# Side-chain edits in a nanobody against an EfeO-type cupredoxin-like protein

A tyrosine, set beside a proline in a helical stretch, marks the site on this target, an EfeO-type cupredoxin-like domain-containing protein from Aquificota. Neighbouring strands and loops offer nonpolar side chains, exposed backbone and scattered charges.

Target sequence: MKKVILLLVSFFIVFSCTKTDKPADKVVEIKVSKNGYEPDVIHLKKGQVVLFKITALDEGIGDDYTEKYYGHCFYILPPYDVMVENIKKGETKEAKVKMIYPGKFLFTCPYCSGIFPTKGEIIVH

Starting nanobody: EVQLVESGGGLVRAGGSLRLSCAASLRGLSNVILTFGWFRQDPGKEREFVAAIELPESLTSYPDSVKGRFTISKDNARNAVYLQMNNLKPEDTAVYYCAVVVFIRDTRERYTYWGQGTQVTVSS

A model of the two together, with the target as the first chain:
Amino acid sequence: MKKVILLLVSFFIVFSCTKTDKPADKVVEIKVSKNGYEPDVIHLKKGQVVLFKITALDEGIGDDYTEKYYGHCFYILPPYDVMVENIKKGETKEAKVKMIYPGKFLFTCPYCSGIFPTKGEIIVH
Amino acid sequence: EVQLVESGGGLVRAGGSLRLSCAASLRGLSNVILTFGWFRQDPGKEREFVAAIELPESLTSYPDSVKGRFTISKDNARNAVYLQMNNLKPEDTAVYYCAVVVFIRDTRERYTYWGQGTQVTVSS
């Protein structure tokens, strides 16, 4: 049995990581529908560990004929690059994110672009 | 099937301007949503976010470090974006990378591609 990466692990320093096991400092509840996100502007503070809870209020993208529904998404653009997908009507899905980058960052449902107004902003002070 | 071509880097004095461009070739892809981003990296440092834009909607994101100085924009006729960099400072010196996240609506697949990088050097 070999330890292939032992030396690399010993000297690896992880900077600016948005994933974390720490408890959340703040919960942000977001509802998504064919009418967009509510809220669609969110103010946070640098360093907060935020639990995003996204609840879908309707079916989102799908085909009534085949009854195949994909639901909604919540995607925070890079550098966060956080994707919560397949949020079906009545479901709540979560993502925990450490808000390490100050600035203005978009969130969207990428598959809904040009179809629903599902877009918003996270402002990190 | 996705290729990124960056251009526009170079040497400029502090206070000057440069315009970077990034063009994506999307051979064999249709019905896609694109999120372009610019990142920069000094040797020995972490890669830093600079700007992003989602197409076809022109929604943009910036960190505080470049807000008011850098502008990302699109070419409506091409799958291409520009980074206009004004009032450049020596601390803006880095290799600048273009990246694109491609969302394929039909398959719900997501892919990320990176360019090769272009050097920007800002002298005092």

Numbering runs sequentially along each chain, without an antibody scheme, and residues belong to the binder unless assigned to the target. At the outset, CDR3 surrounds that tyrosine, target Y111, while CDR2 and the framework follow the target's K104 to T108 strand and cover its P78 and P79. All structures and outcomes are computed rather than measured, each effect coming from a comparison of modelled interfaces. Each candidate derives from the parent, the best design so far.

## E109->N

The CDR3 edit E109->N leaves predicted affinity about the same. Both the acid and the shorter, neutral amide merely graze target Y111, so the charge appears to matter little.

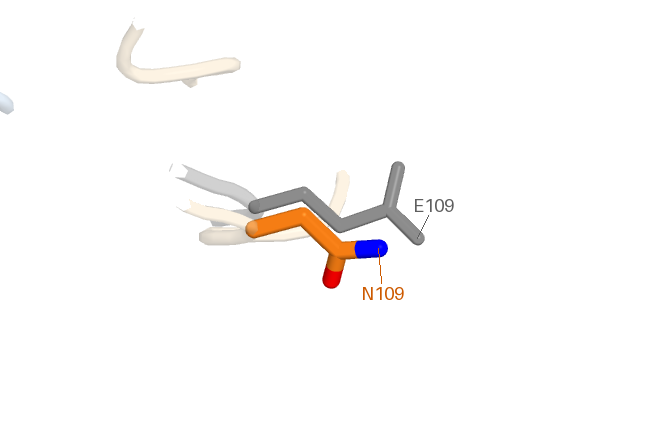
E109->N, with the old side chain gray and the new one orange; target residues, blue in other close-ups, are too distant to appear. Only one of the repeated predictions is pictured each time, with dashes for its possible hydrogen bonds; a bond that most other predictions lack is treated as absent in the text.

## L59->F

Predicted affinity holds steady with L59->F in CDR2. Phenylalanine rests against target L106 and K119 as leucine does, and its larger ring finds no additional partner.

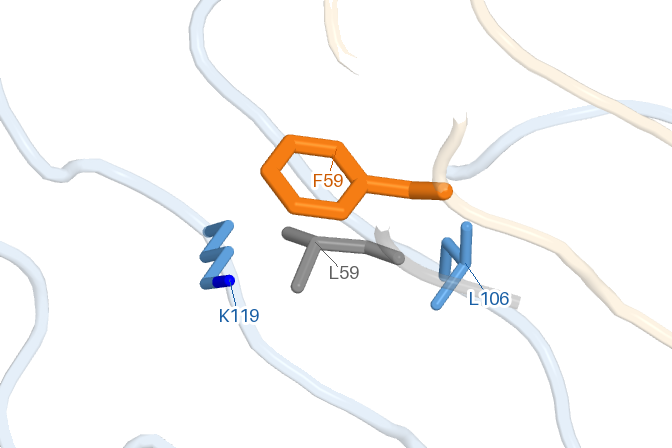
L59->F beside target L106 and K119.

## I33->V/T60->D/R105->M

Together, I33->V/T60->D/R105->M make little difference to predicted affinity. In CDR1, the smaller V33 keeps target S113 but loses target P110, while D60 in CDR2 makes no lasting contact. In CDR3, methionine trades arginine's hydrogen bond to the target S113 backbone for packing against target Y111. E54 also leaves target T108, and S61 loses its bond to the target L106 backbone, without evident net cost.

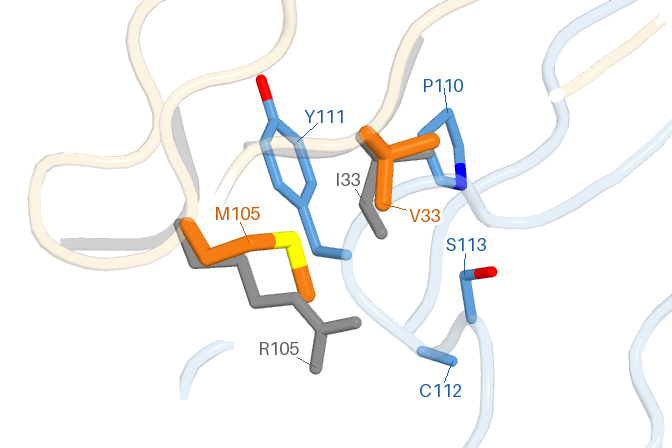
R105->M and I33->V near target P110, Y111 and S113, with the old binder overlaid on the new pose.

## I33->S/E54->D

With I33->S/E54->D, predicted affinity is essentially unchanged. Serine replaces isoleucine's packing against target P110 and S113 with a hydrogen bond to that proline's backbone. In CDR2, the shortened acid bonds to target S113 in place of target T108. These exchanges seem to balance.

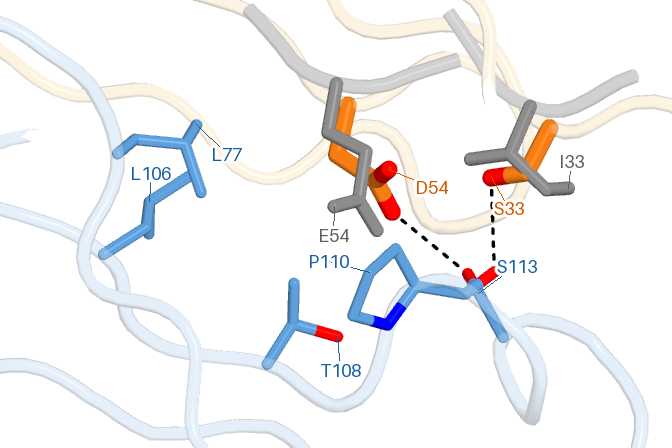
E54->D and I33->S with target T108, P110 and S113.

## R108->N

Predicted affinity decreases sharply with R108->N. The parent's CDR3 arginine lies against target Y70 and Y111 and bonds to the latter through its backbone. The candidate cannot be placed reliably, so its contacts are unknown, but asparagine is plausibly too short to cover both rings.

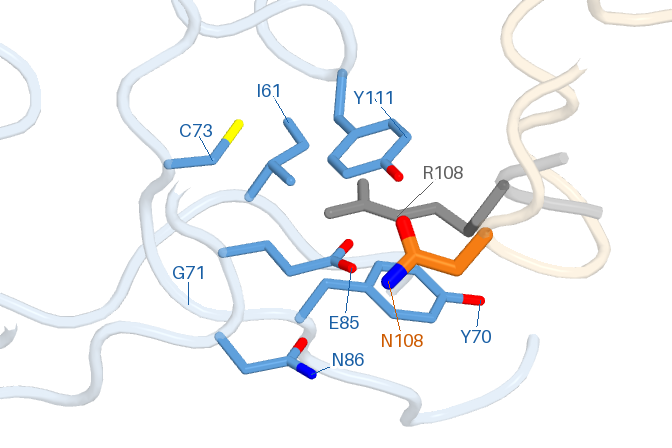
R108->N near target Y70, N86 and Y111.

## R110->L

R110->L, also in CDR3, brings a large decrease in predicted affinity. Arginine forms a salt bridge with target D81, which leucine cannot supply. No dependable binding orientation emerges, suggesting that the charge pair helps locate the loop.

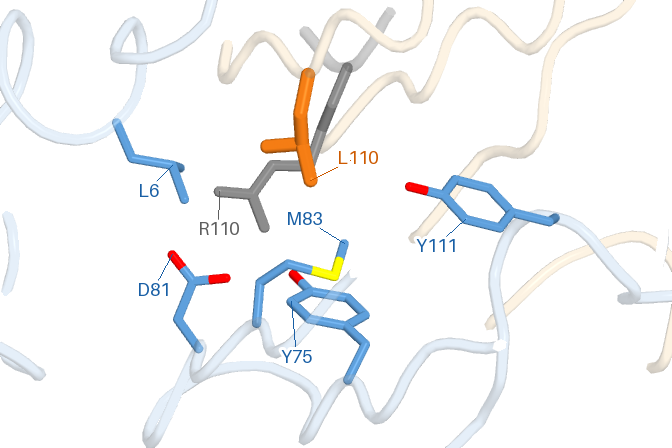
R110->L near target Y75, D81 and M83.

## T60->F

After T60->F, predicted affinity stays near the parent's. The ring only brushes target L106, like the threonine before it, and E54 loses its contacts with target T108 without apparent penalty.

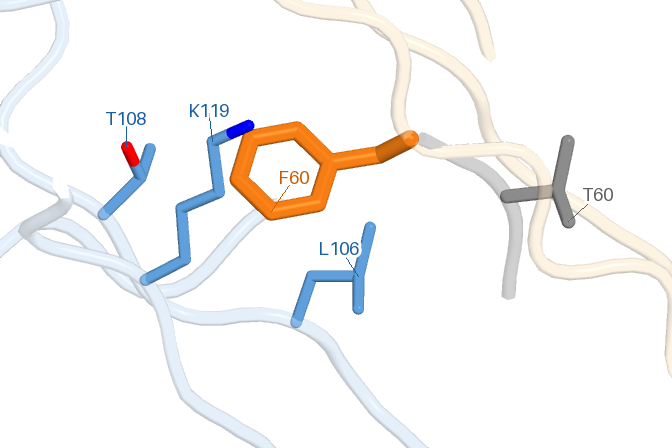
T60->F near target L106, T108 and K119, with the old binder superposed on the new pose.

## T35->V/E57->D/I104->P

The candidate T35->V/E57->D/I104->P roughly matches the parent in predicted affinity. Valine, similar in shape to threonine, preserves the CDR1 contact with target L77, and position 104 stays marginal to target Y111. D57 in CDR2 hydrogen-bonds to target S113 and the target G114 backbone, which glutamate scarcely reaches. Framework D64 gains a backbone bond with target P102, but E54 releases target T108, perhaps offsetting these additions.

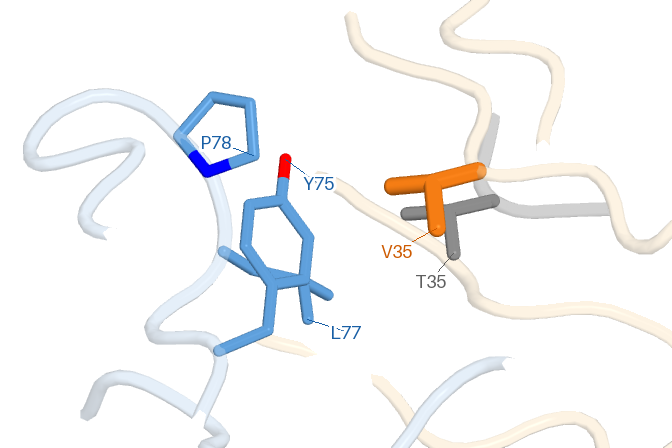
T35->V with target Y75, L77 and P78.

## T60->N

T60->N has no appreciable effect on predicted affinity. The faint contact with target L106 disappears, as does the packing of F103 against target M83. Position 60 seems tolerant because it contributes so little interface.

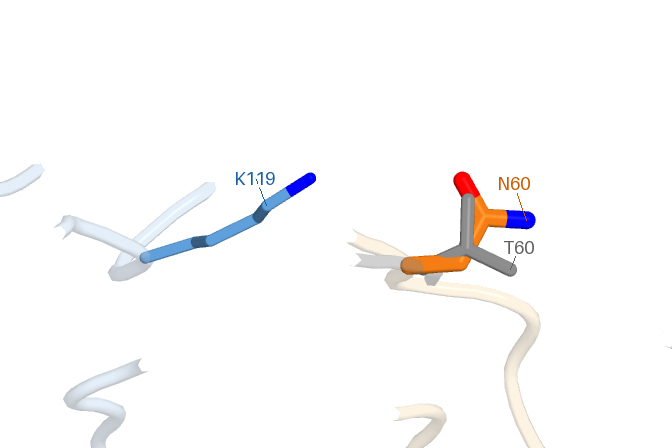
T60->N near target K119, with the old binder placed on the new pose.

## I33->V/S61->K

Under I33->V/S61->K, predicted affinity decreases steeply. In the parent, I33 meets target P110 and S113, and S61 in CDR2 bonds to the target L106 backbone; the candidate has no trustworthy placement. Since V33 is tolerated in an earlier combination, suspicion falls on the long lysine crowding the target strand, although that edit is not tested alone.

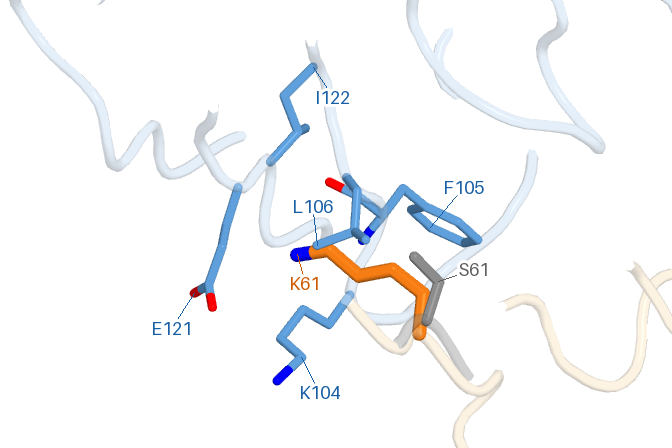
S61->K near target K104, F105 and L106, with the variant overlaid on the earlier design's pose.

## V101->T

Predicted affinity increases with V101->T, and this candidate becomes the parent. The CDR3 valine skims target Y75 and P78, whereas the more polar threonine has no persistent target contact. Elsewhere, D64 gains a backbone bond with target P102. That bond also appears in an earlier candidate without benefit, so the contacts do not fully explain the gain.

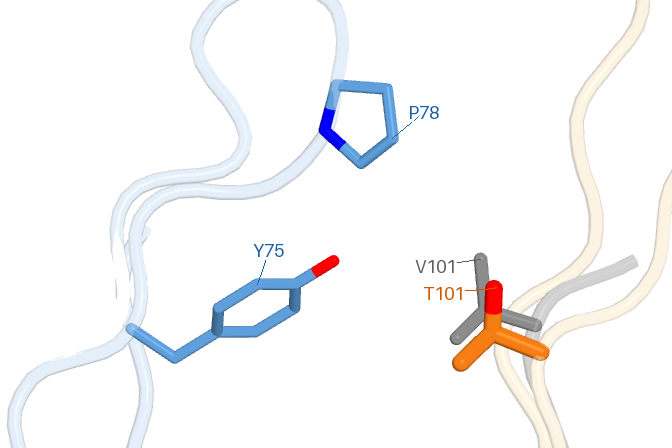
V101->T beside target Y75 and P78.

## S61->A/F103->Y

A large decrease in predicted affinity follows S61->A/F103->Y. Alanine still touches target F105 but lacks the hydroxyl that bonds to the target L106 backbone. In CDR3, tyrosine retains target Y75 and P110 while losing target M83 and Y111, and the binder shifts. Either removing a hydroxyl at the strand or adding one in a largely nonpolar patch could be responsible.

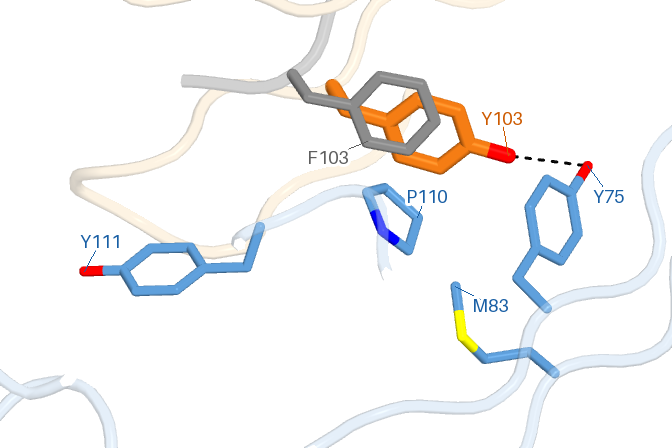
F103->Y among target Y75, M83, P110 and Y111.

## V32->S/E54->L/D106->T

The combination V32->S/E54->L/D106->T increases predicted affinity, and all three edits carry forward. Positions 32 and 106 have no stable target contact before or after. Leucine gives up the hydrogen bond that E54 makes to target S113 in this parent but stays against target T108, where a nonpolar group may be cheaper to bury than a charge. Meanwhile, S61 moves its hydrogen bond to the target K104 backbone and its packing from target F105 to target L106. No single edit can be credited.

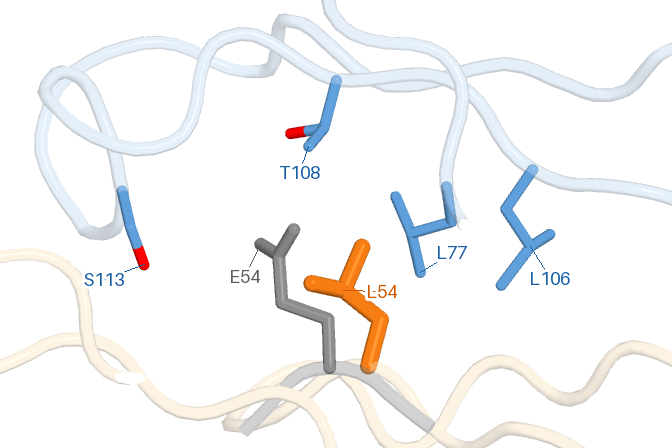
E54->L with target L77, L106, T108 and S113.

## I33->Y/E57->N/R110->S

Predicted affinity decreases greatly with I33->Y/E57->N/R110->S. The bulky Y33 meets target P110 and Y111 instead of target S113, which N57 now bonds in place of glutamate's contact with target K119. S110 loses arginine's links to target D81 and Y75. The binder repositions, and R105 and R108 lose their bonds to target Y111. The result echoes R110->L, though the other edits may contribute.

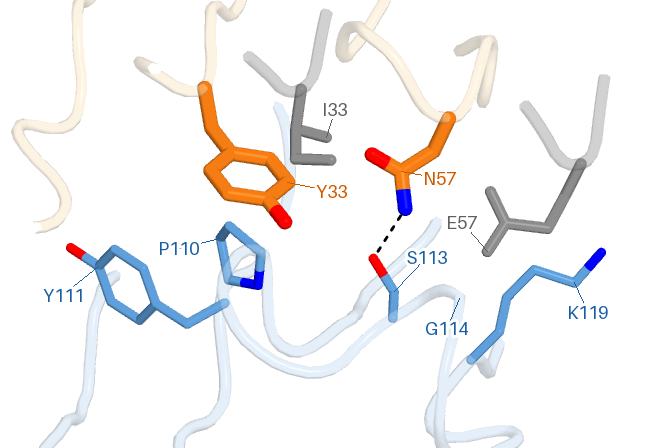
I33->Y and E57->N near target P110, Y111, S113 and K119.

## R108->G/R110->F

R108->G/R110->F strongly decreases predicted affinity. Glycine preserves the backbone bond to target Y111 but has no side chain to lay against the target's tyrosines. Phenylalanine settles on target M83, abandoning target D81 and Y75. The binder moves, bringing E57 against target S113, and the new packing appears a poor substitute for the arginines.

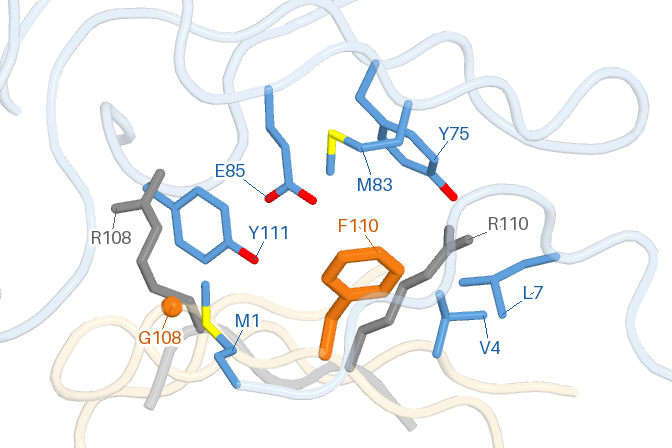
R108->G/R110->F near target Y75, M83, E85 and Y111.

## I33->T/L59->D

With I33->T/L59->D, predicted affinity increases, giving a new parent. Threonine keeps isoleucine's contact with target S113 and adds both packing against target P110 and a hydrogen bond to its backbone, as suits a side chain bearing a methyl and a hydroxyl. Aspartate remains against target L106 and K119 and forms a salt bridge with the lysine. Either edit could account for the gain.

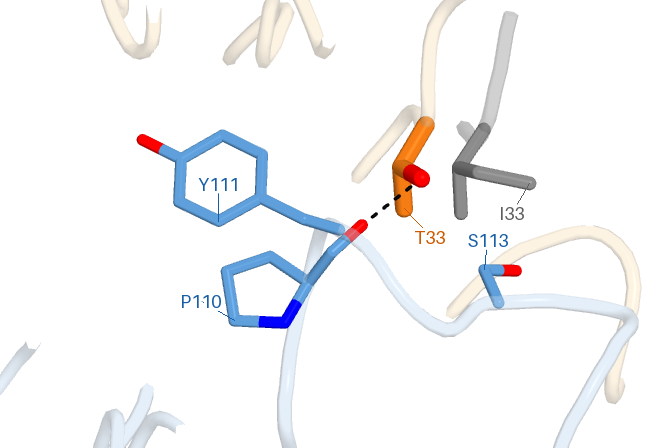
I33->T beside target P110, Y111 and S113.

## S30->T/S58->G/D59->L

Predicted affinity barely moves with S30->T/S58->G/D59->L, so the parent stands. Positions 30 and 58 stay off the interface. Leucine keeps the packing against target L106 and K119 without the salt bridge, P56 gains contact with target S113 and G114, and R105 loses its bond to the target Y111 backbone. The salt bridge thus seems dispensable, which hints at T33 as the source of the preceding gain, although compensation is possible.

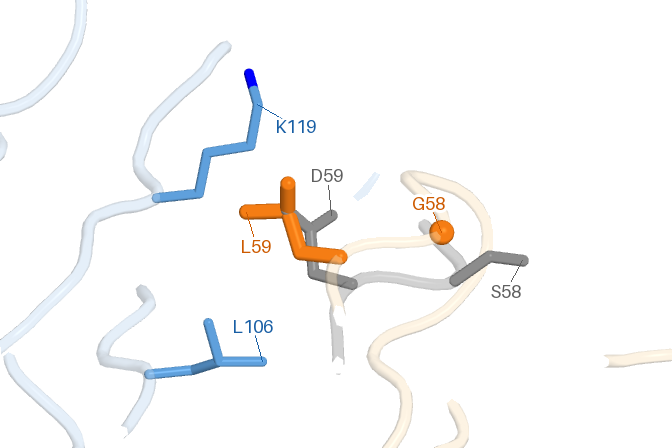
D59->L and S58->G near target L106 and K119.

## The design carrying V32->S/I33->T/E54->L/L59->D/V101->T/D106->T

The best design overall combines these edits, with a confidently modelled interface and a large increase in predicted affinity over the start.

Final sequence: EVQLVESGGGLVRAGGSLRLSCAASLRGLSNSTLTFGWFRQDPGKEREFVAAILLPESDTSYPDSVKGRFTISKDNARNAVYLQMNNLKPEDTAVYYCAVTVFIRTTRERYTYWGQGTQVTVSS

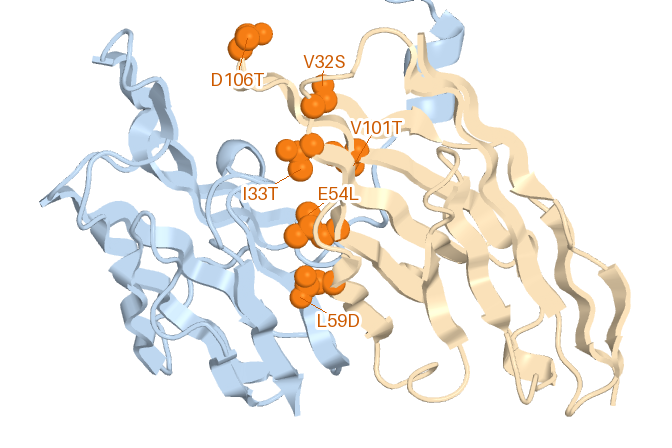
The whole final complex, with the target pale blue, the binder pale orange and side chains that differ from the start as orange spheres.

## What the predictions favor

The clearest preferences lie in CDR3: arginine at 108 to span target Y70 and Y111, and arginine at 110 to pair with target D81. Less directly, the predictions favor phenylalanine at 103 against the target's Y75, M83, P110 and Y111, and a small hydroxyl-bearing residue at 61 beside the target strand. Framework F39 and F49 cover target P78, while Y62 and D64 pair with target backbone, though none of these is varied.

Around this core, the favored design has threonine at 101, the only gain isolated by a single edit. Threonine at 33 against target P110 and leucine at 54 against target T108 are supported only in combinations. Position 59 accepts leucine, phenylalanine or aspartate, and positions 60 and 109 tolerate the edits tried. The predictions argue against replacing R108 or R110 and, more tentatively, against lysine or alanine at 61 and tyrosine at 33 or 103.